# Questions on a nanobody against an SCP2 sterol-binding domain protein

The target is the SCP2 sterol-binding domain-containing protein from the Asgard group.

Target sequence: MGTKEQVISALQKWAKKIEDPEVSDRFEDWSKTVQFTMKDLTAHFKFIIENQKARIEEGLDEAPSMSVITTSDIIIGITEGAIDPMEAFMNGDLEAKGNLPDLTKLEVLMDVDDED

Starting nanobody, the first working design: EVQLQASGGGLVQAGGSLRLSCAASGRTDGILLMAWFRQAPGKEREFVTAIILSRGKISYTDSVKGRFTISRDNAKNTVYLEMNSLKPEDTAVYYCATVEAPSGSRYFLFFNDFYWGQGTQVTVSS

Modelled complex:
Amino acid sequence: MGTKEQVISALQKWAKKIEDPEVSDRFEDWSKTVQFTMKDLTAHFKFIIENQKARIEEGLDEAPSMSVITTSDIIIGITEGAIDPMEAFMNGDLEAKGNLPDLTKLEVLMDVDDED
Amino acid sequence: EVQLQASGGGLVQAGGSLRLSCAASGRTDGILLMAWFRQAPGKEREFVTAIILSRGKISYTDSVKGRFTISRDNAKNTVYLEMNSLKPEDTAVYYCATVEAPSGSRYFLFFNDFYWGQGTQVTVSS
Repeated sequence: MGTKEQVISALQKWAKKIEDPEVSDRFEDWSKTVQFTMKDLTAHFKFIIENQKARIEEGLDEAPSMSVITTSDIIIGITEGAIDPMEAFMNGDLEAKGNLPDLTKLEVLMDVDDED
Repeated sequence: EVQLQASGGGLVQAGGSLRLSCAASGRTDGILLMAWFRQAPGKEREFVTAIILSRGKISYTDSVKGRFTISRDNAKNTVYLEMNSLKPEDTAVYYCATVEAPSGSRYFLFFNDFYWGQGTQVTVSS
């Protein structure tokens, strides 16, 4: 079981990834908040994307554009490249809610490797 | 009303090869990904591989990496699973599955939004 600090650090790696020239184009004109819920920590984090940048705030958003429900070890493992996000999703270790175009953006974010 | 038809299963000796196919018909213009799962007797269904159709991103479970290859034929809305170097532990019913974009804003969760095809039996003899 990870800590809140480890989860924040993991999400910050993804926030930095959005600024990467190979990724940032995918988030042009896309401003959304992703609600992350860590079931094992009973903790919520807002991942706020705006102007091709992102920030993390601890707390619950009343009406997020998307929500991701998982555990601390899964999110840390995905950001470190130890866990394949598609496999975690397909095995039920990670749940995602949102409209489908937005979920496509989430997949880009979670991919540790290049888009190919 | 997407319909999935999996085929190509059979009996093969260890070290052999098989090619499975999964053809999608009906409303296919919203398909986001296609996937293969398998279920061995007495075990839970497990993920094998998937491809996200918009980006071509492919994922494999560790036990099949280097041995199995997923590919697609966009003209026929069909994906294939090339299975090489088959082992007795690959024996299972193989299922294909898809996620389709429904009309309007929709939430999807694991297993609630999947469309499943009929399975095809793969048996690998030692």

Every structure and every binding effect described here is computed, not measured in a laboratory.

## P102K

Is P102K, a change in CDR3, expected to increase the affinity of the binder for the target?

Result: No; no change is expected, and the working design stays as it was. Neither Pro102 nor Lys102 makes a steady contact with the target. A side chain that carries no contact probably has little to lose, even when it gains a charge.

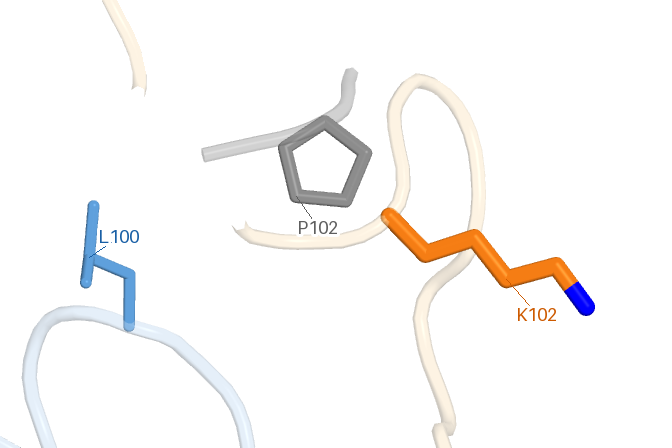
P102K in close-up, with the old side chain gray, the new one orange and the target's Leu100 blue. Only one of the repeated predictions is pictured each time, with dashes for its possible hydrogen bonds; a bond that most other predictions lack is treated as absent in the text.

## F110K

For the F110K variant, also in CDR3, indicate the direction of any change in binding to the target.

Result: Upward: binding is predicted to improve, and Lys110 is carried forward. Phe110 packs against the target's Phe89 and Glu95, while Lys110 only grazes them. Nearby, the binder's Phe111 gains packing on the target's Gly92. The lost packing does not explain the gain; a positive charge near acidic Glu95 may suit this spot better than an aromatic ring.

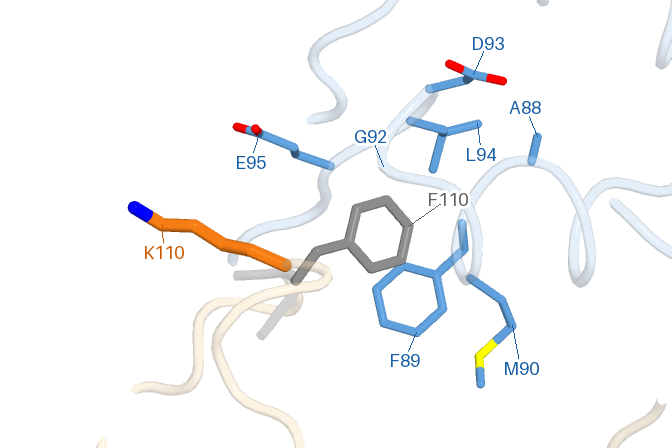
F110K beside the target's Phe89, Met90, Gly92 and Glu95.

## S59G, L109W and F111Y

How would binding to the target shift if the binder took on S59G in CDR2 with L109W and F111Y in CDR3?

Result: It would probably weaken, and by a large margin, so none of the three is kept. In the working design, Ser59 hydrogen-bonds to the target's Asp84 and packs on Met86. Leu109 packs on Phe89 and Leu103 and pairs backbone to backbone with Ala96, and Phe111 packs on Gly92. The variant's modelled pose is too uncertain to read new contacts. Glycine has no side chain to replace serine's hydrogen bond, which may contribute, but the changes cannot be separated.

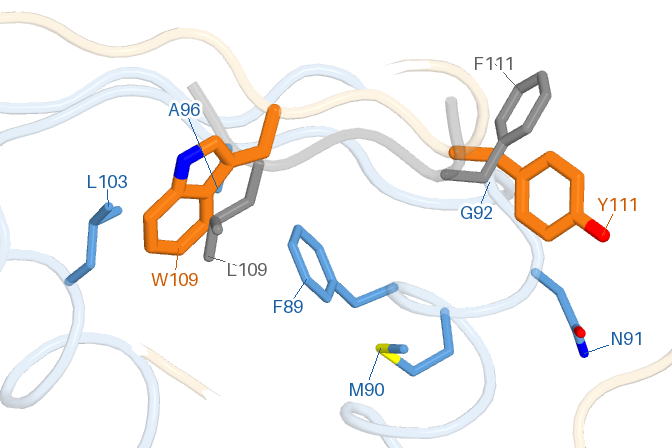
L109W and F111Y, with the target's Phe89, Met90, Gly92, Ala96 and Leu103.

## S59H and F108Q

Assume S59H in CDR2 and F108Q in CDR3 were introduced together. Is binding to the target predicted to drop?

Result: Yes, it is predicted to drop, and the working design stands. His59 keeps serine's hydrogen bond to the target's Asp84 and its packing on Met86, and also packs on Asp84. Phe108 packs on the target's Lys97, which Gln108 only grazes. Elsewhere, Leu33 gains Met86, but Arg106 loses a hydrogen bond to the backbone of Pro64 and Phe111 loses Gly92. Losing the aromatic ring at 108 may matter, though the pair was not tested apart.

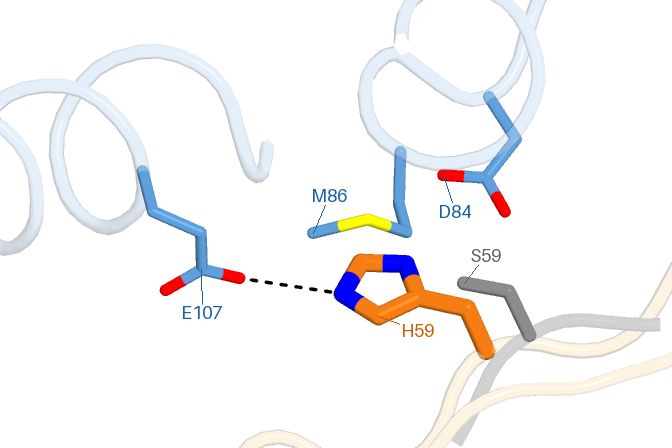
S59H beside the target's Asp84, Met86 and Glu107.

## R106F

Is R106F, in CDR3, expected to increase the affinity of the binder for the target?

Result: No; no change is expected, and Arg106 stays. It hydrogen-bonds to the backbone of the target's Pro64 and Ser65, but sits near the like charge of Lys97. Phe106 instead packs on Ser65, Lys97 and Gly98, while Phe111 loses Gly92. New packing and relief from the like charge may offset the lost hydrogen bonds.

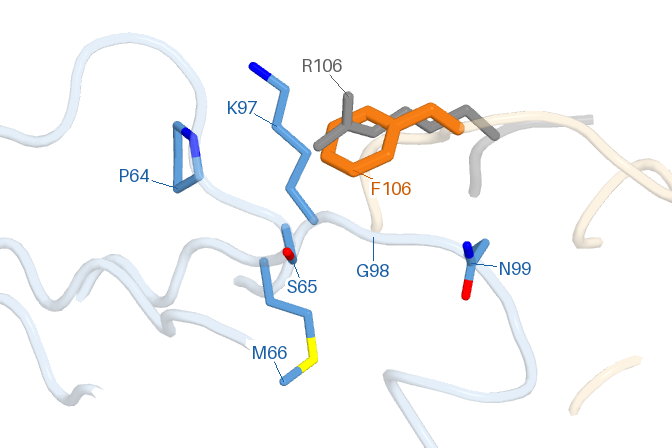
R106F, with the target's Pro64, Ser65, Lys97 and Gly98 among the residues drawn.

## L32F, S59R and F111L

For the variant combining L32F in CDR1, S59R in CDR2 and F111L in CDR3, indicate the direction of any change in binding to the target.

Result: Downward: binding is predicted to deteriorate, and nothing is carried forward. Before the changes, Leu32 packs on the target's Leu100, Ser59 hydrogen-bonds to Asp84 and packs on Met86, and Phe111 packs on Gly92. No reliable pose emerges afterwards, so the contacts cannot show which change is responsible. Arginine's charge should in principle suit Asp84, so charge alone does not account for the loss.

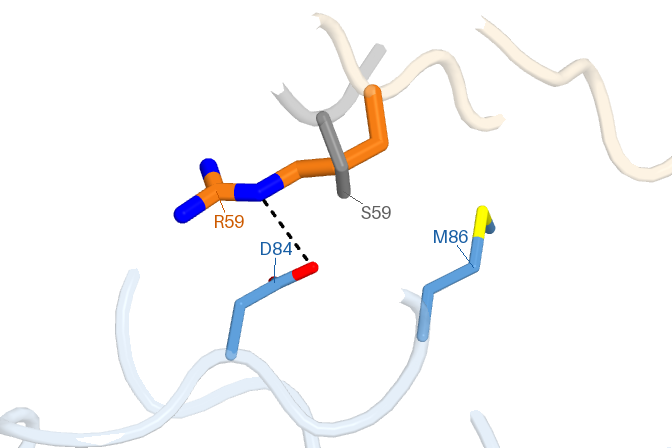
S59R beside the target's Asp84 and Met86.

## A50I, K57R and L109P

How would binding to the target shift if the binder took on A50I and K57R in CDR2 and L109P in CDR3?

Result: It would probably weaken greatly, and the working design is unchanged. Ala50 packs on the target's Met86, Lys57 packs on and forms a salt bridge with Asp111, and Leu109 packs on Phe89 and Leu103 while its backbone bonds to that of Ala96. The new pose cannot be trusted in detail. Proline constrains the backbone, which may disturb the pairing at 109, but the other two changes may contribute.

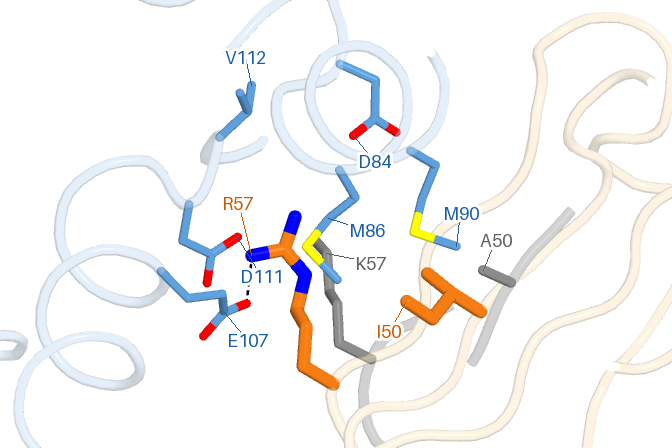
K57R and A50I, with the target's Asp84, Met86, Glu107 and Asp111 among the residues drawn.

## L33I and I52L

Assume L33I in CDR1 and I52L in CDR2 were introduced. Is binding to the target predicted to drop?

Result: No, it is predicted to rise, and both changes are carried forward. Leu33 packs on the target's Met90; Ile33 reaches Phe89 as well. Ile52 packs on Met86 and Glu107, while Leu52 keeps only Glu107. The binder's Val99 also gains Met90. Both changes keep the side chains greasy, and the reshaped packing may fit better, though neither is tested alone.

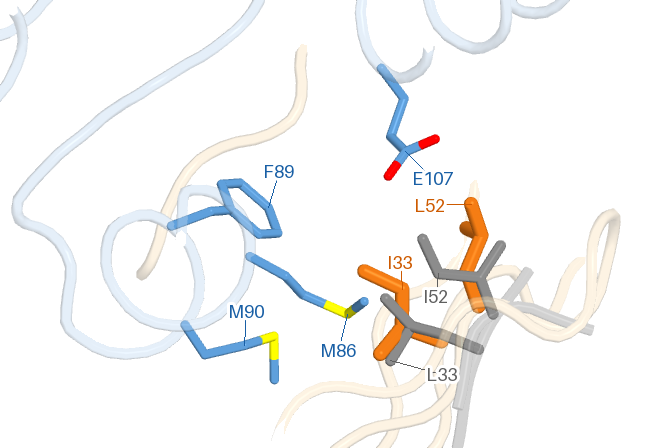
L33I and I52L beside the target's Met86, Phe89, Met90 and Glu107.

## R106S

Is R106S, in CDR3, expected to increase the affinity of the binder for the target?

Result: No; no change is expected, and arginine remains. Arg106 hydrogen-bonds to the backbone of the target's Pro64, whereas Ser106 packs on Gly98. As the much smaller serine does as well, that hydrogen bond probably contributes little here.

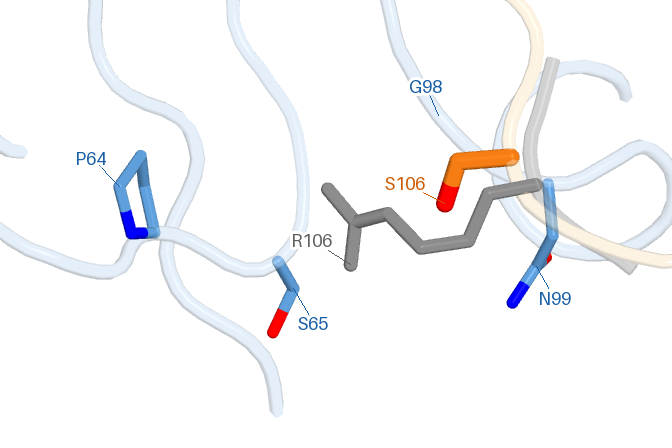
R106S beside the target's Pro64, Ser65, Gly98 and Asn99.

## F108W

For the F108W variant, in CDR3, indicate the direction of any change in binding to the target.

Result: No directional change is predicted, and Phe108 stays. Phenylalanine packs on the target's Lys97. The larger tryptophan keeps that contact and spreads over Ser67, Ile69, Glu95 and Ala96. The contacts do not explain why this wider reach brings no gain.

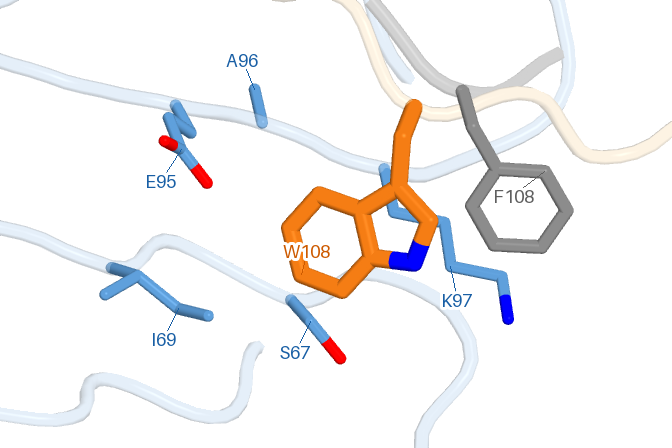
F108W beside the target's Ser67, Ile69, Glu95, Ala96 and Lys97.

## F108W, L109Y and K110R

How would binding to the target shift if the binder took on F108W, L109Y and K110R, three neighbors in CDR3?

Result: It would probably not shift, and the working design is kept. Trp108 makes the same broad contacts as when introduced alone. Tyr109 retains leucine's packing on the target's Phe89 and Leu103 and the backbone pairing with Ala96. Lys110 has no steady contact, while Arg110 packs on Glu95 and forms a salt bridge with it. The opposite charges match, but any benefit may be small or offset by the other changes.

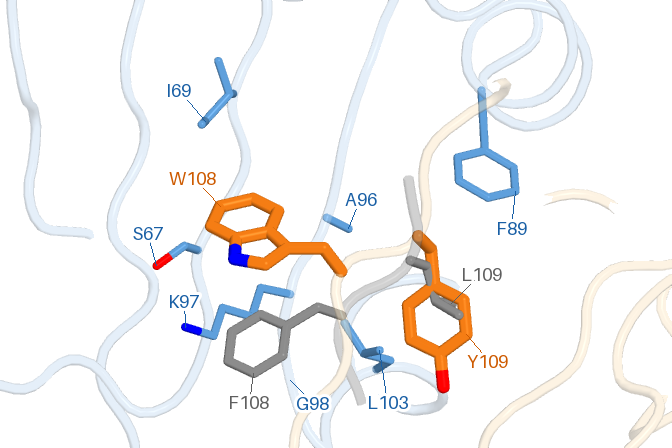
F108W and L109Y, with the target's Ile69, Phe89, Ala96, Lys97 and Leu103 among the residues drawn.

## V99Q, A101L and S105G

Assume V99Q, A101L and S105G, all in CDR3, were introduced. Is binding to the target predicted to drop?

Result: No, it is predicted to rise, and all three are carried forward. Val99 packs on the target's Phe89 and Met90; Gln99 packs on Leu100 instead. Position 101 has no steady contact before or after, and Ser105's light touch on Asn99 disappears with glycine. The whole pose shifts: Leu32 gains Leu103 and Thr104, and Arg55 packs on Glu107, while Ile33 loses Met90 and Leu109 loses Leu103. Glycine's flexibility may help the loop resettle, but the gain belongs to the trio.

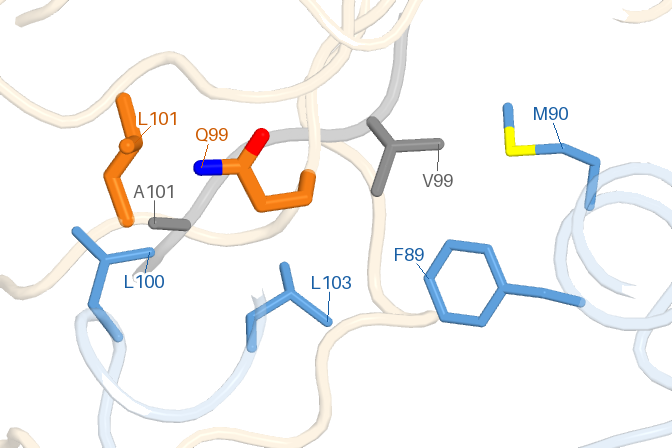
V99Q and A101L beside the target's Phe89, Met90, Leu100 and Leu103.

## Y107F

Is Y107F, in CDR3, expected to increase the affinity of the binder for the target?

Result: No; a large decrease is expected, and Tyr107 stays. Tyrosine lightly touches the target's Gly98, Asn99 and Leu100, while Phe107 packs on Asn99. Ile33 gains Met90, but Gln99 and Pro102 lose Leu100, and Phe108 loses Gly98. The change removes only a hydroxyl group, so that polar group probably matters, although no hydrogen bond from it is seen.

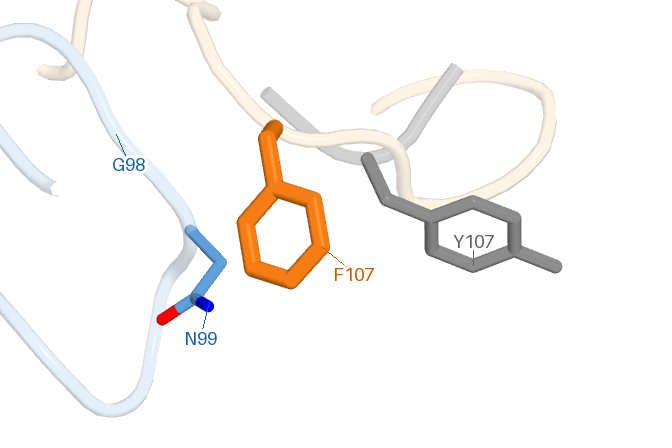
Y107F beside the target's Gly98 and Asn99.

## L52P, R55Y and F108Y

For the variant combining L52P and R55Y in CDR2 with F108Y in CDR3, indicate the direction of any change in binding to the target.

Result: Downward: binding is predicted to deteriorate sharply, and the working design stays. Leu52 packs on the target's Glu107, Pro52 on Met86. Arg55 forms salt bridges with Glu107 and Asp111 and packs on Val108, despite the like charge of Arg26 nearby; Tyr55 keeps only packing, on Arg26 and Val108. Phe108 packs on Lys97 and Gly98, while Tyr108 keeps Lys97 and hydrogen-bonds to Glu95. The pose shifts, and Leu32 loses Leu103 and Thr104. Losing arginine's charge beside two acids is a plausible cause, but not an isolated one.

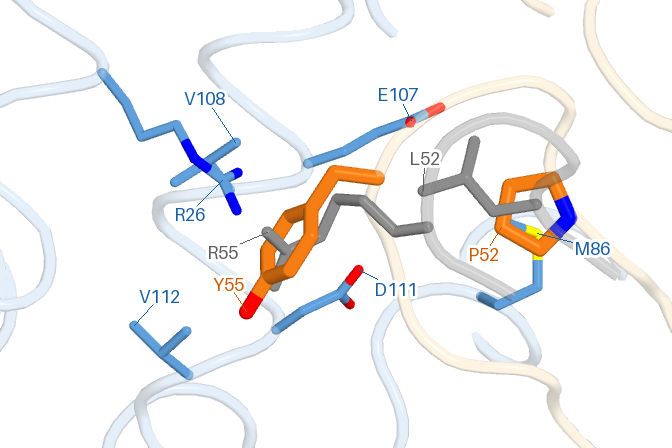
R55Y and L52P, with the target's Arg26, Met86, Glu107, Val108 and Asp111 among the residues drawn.

## G30A

How would binding to the target shift if the binder took on G30A, in CDR1?

Result: It would probably weaken greatly, and Gly30 stays. Glycine just touches the target's Leu100, and Ala30 makes no steady contact. The pose shifts: Leu32 loses Leu103 and Thr104 and Ala50 loses Met86, although Ile33 gains Met90, Leu101 gains Leu100 and Leu109 gains Phe89. The loop may need glycine's flexibility here.

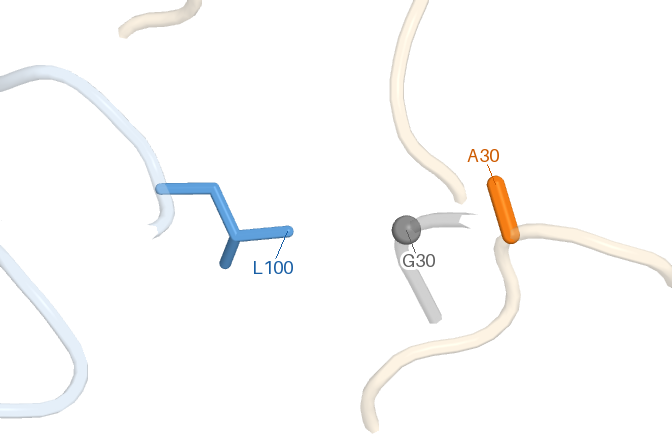
G30A beside the target's Leu100.

## K57R, R106S and F111R

Assume K57R in CDR2 with R106S and F111R in CDR3 were introduced. Is binding to the target predicted to drop?

Result: Yes, it is predicted to drop far, and none is kept. Lys57 packs on the target's Met86 and bridges to Asp111; Arg57 keeps both and adds a salt bridge with Asp84. Arg106 has no steady contact, and Ser106 only grazes Gly98 and Asn99. Phe111 packs broadly, from Phe89 to Leu103, with a backbone hydrogen bond to Ala96; Arg111 packs on Met90, Asn91 and Gly92. The pose shifts, and Leu32 and Ala50 lose contacts. These mixed exchanges do not identify a culprit.

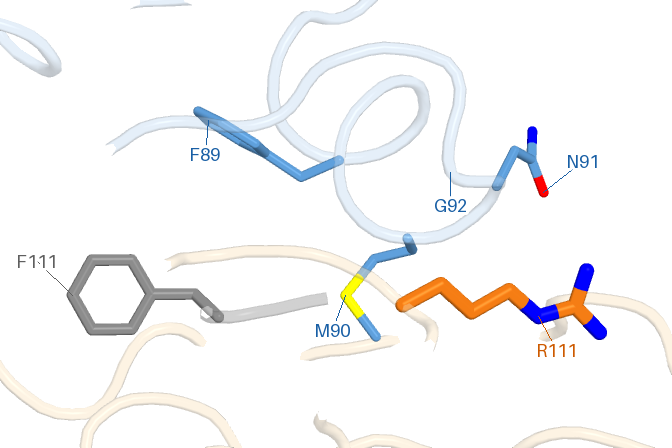
F111R, with the old binder laid onto the new pose, beside the target's Phe89, Met90, Asn91 and Gly92.

## F108Y, F111R and F114L

Is the combination of F108Y, F111R and F114L, all in CDR3, expected to increase the affinity of the binder for the target?

Result: Yes, an increase is expected, and all three are carried forward. Tyr108 keeps phenylalanine's packing on the target's Lys97, and adds packing on and a hydrogen bond to Glu95. Arg111 gives up Phe111's broad packing for Met90 and Gly92, with a hydrogen bond to the backbone of Met90. Leu114 still packs on Phe89 and Met90, as Phe114 did. The pose shifts: Ile33 gains Met86, Ala35 gains Met90 and Arg106 bonds to the backbone of Ser65, while Leu32 loses Leu103 and Thr104. The new polar contacts may outweigh the lost packing, but only the trio is tested.

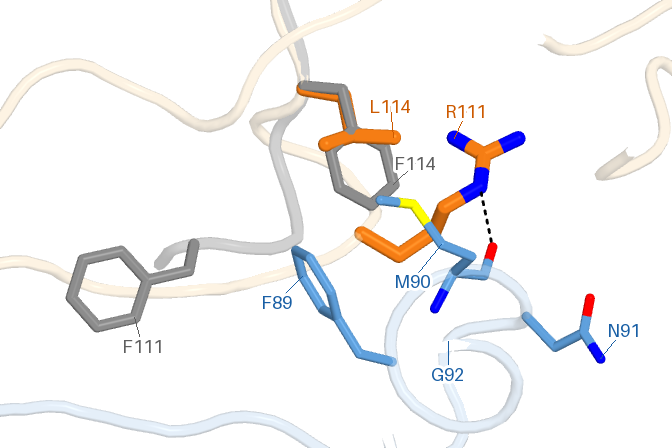
F111R and F114L, with the old binder laid onto the new pose, beside the target's Phe89, Met90, Asn91 and Gly92.

## L32Q, G105F and Y107K

For the variant combining L32Q in CDR1 with G105F and Y107K in CDR3, indicate the direction of any change in binding to the target.

Result: Downward: binding is predicted to deteriorate sharply, and the working design stays. Leu32 packs on the target's Leu100, which Gln32 only grazes. Gly105's light touches give way to no steady contact from Phe105. Tyr107 packs on Leu100 and Leu103 and pairs backbone to backbone with Gly98; Lys107 retains only slight touches. Lys57 gains a salt bridge with Asp113, but Arg106 loses its bond to Ser65. Polar side chains probably suit the greasy Leu100 area poorly, though the three effects cannot be separated.

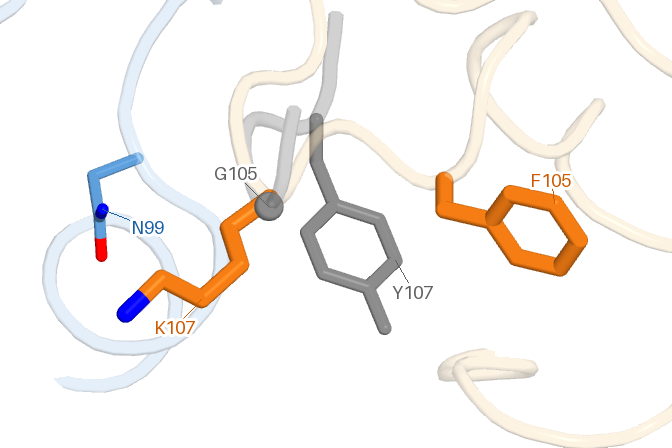
Y107K and G105F, with the old binder laid onto the new pose, beside the target's Asn99.

## The best design

Which design is predicted to bind best? It is the one that gained F108Y, F111R and F114L, on top of F110K, L33I, I52L, V99Q, A101L and S105G. Its predicted binding is far better than the starting nanobody's.

Best design: EVQLQASGGGLVQAGGSLRLSCAASGRTDGILIMAWFRQAPGKEREFVTAILLSRGKISYTDSVKGRFTISRDNAKNTVYLEMNSLKPEDTAVYYCATQELPSGGRYYLKRNDLYWGQGTQVTVSS

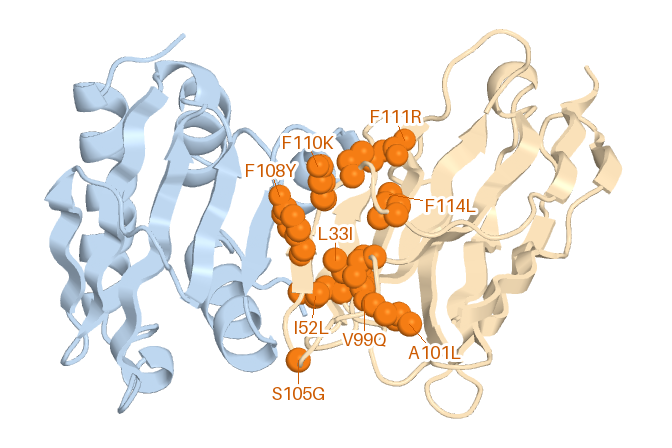
The whole complex, with the target pale blue, the binder pale orange and the side chains that differ from the start shown as orange spheres.

## What does this target want from a binder?

The predictions favor a greasy center. Binder positions 33, 35, 37, 47, 50 and 114 meet the target's Met86, Phe89 and Met90 with small or medium greasy side chains and framework aromatics. Leu32 covers Leu100; both of its replacements came in losing groups, so its own weight is unsettled.

Around this center, charge and polarity matter. Arg55 and Lys57 face the acids Glu107 and Asp111, and Ser59 bonds to Asp84. Every group that replaced one of these three lost, though never in a test of that position alone. At 110, lysine is favored over phenylalanine near Glu95. Tyr108 and Arg111 belong to the best design, yet each also appeared in a losing group, so their value may depend on context.

The clearest warnings come from single changes: keep Tyr107 and Gly30. Proline at 52 or 109 is best avoided, with the caution that it was tried only in company. Positions 102 and 106 look tolerant, which makes them less promising places to seek a gain.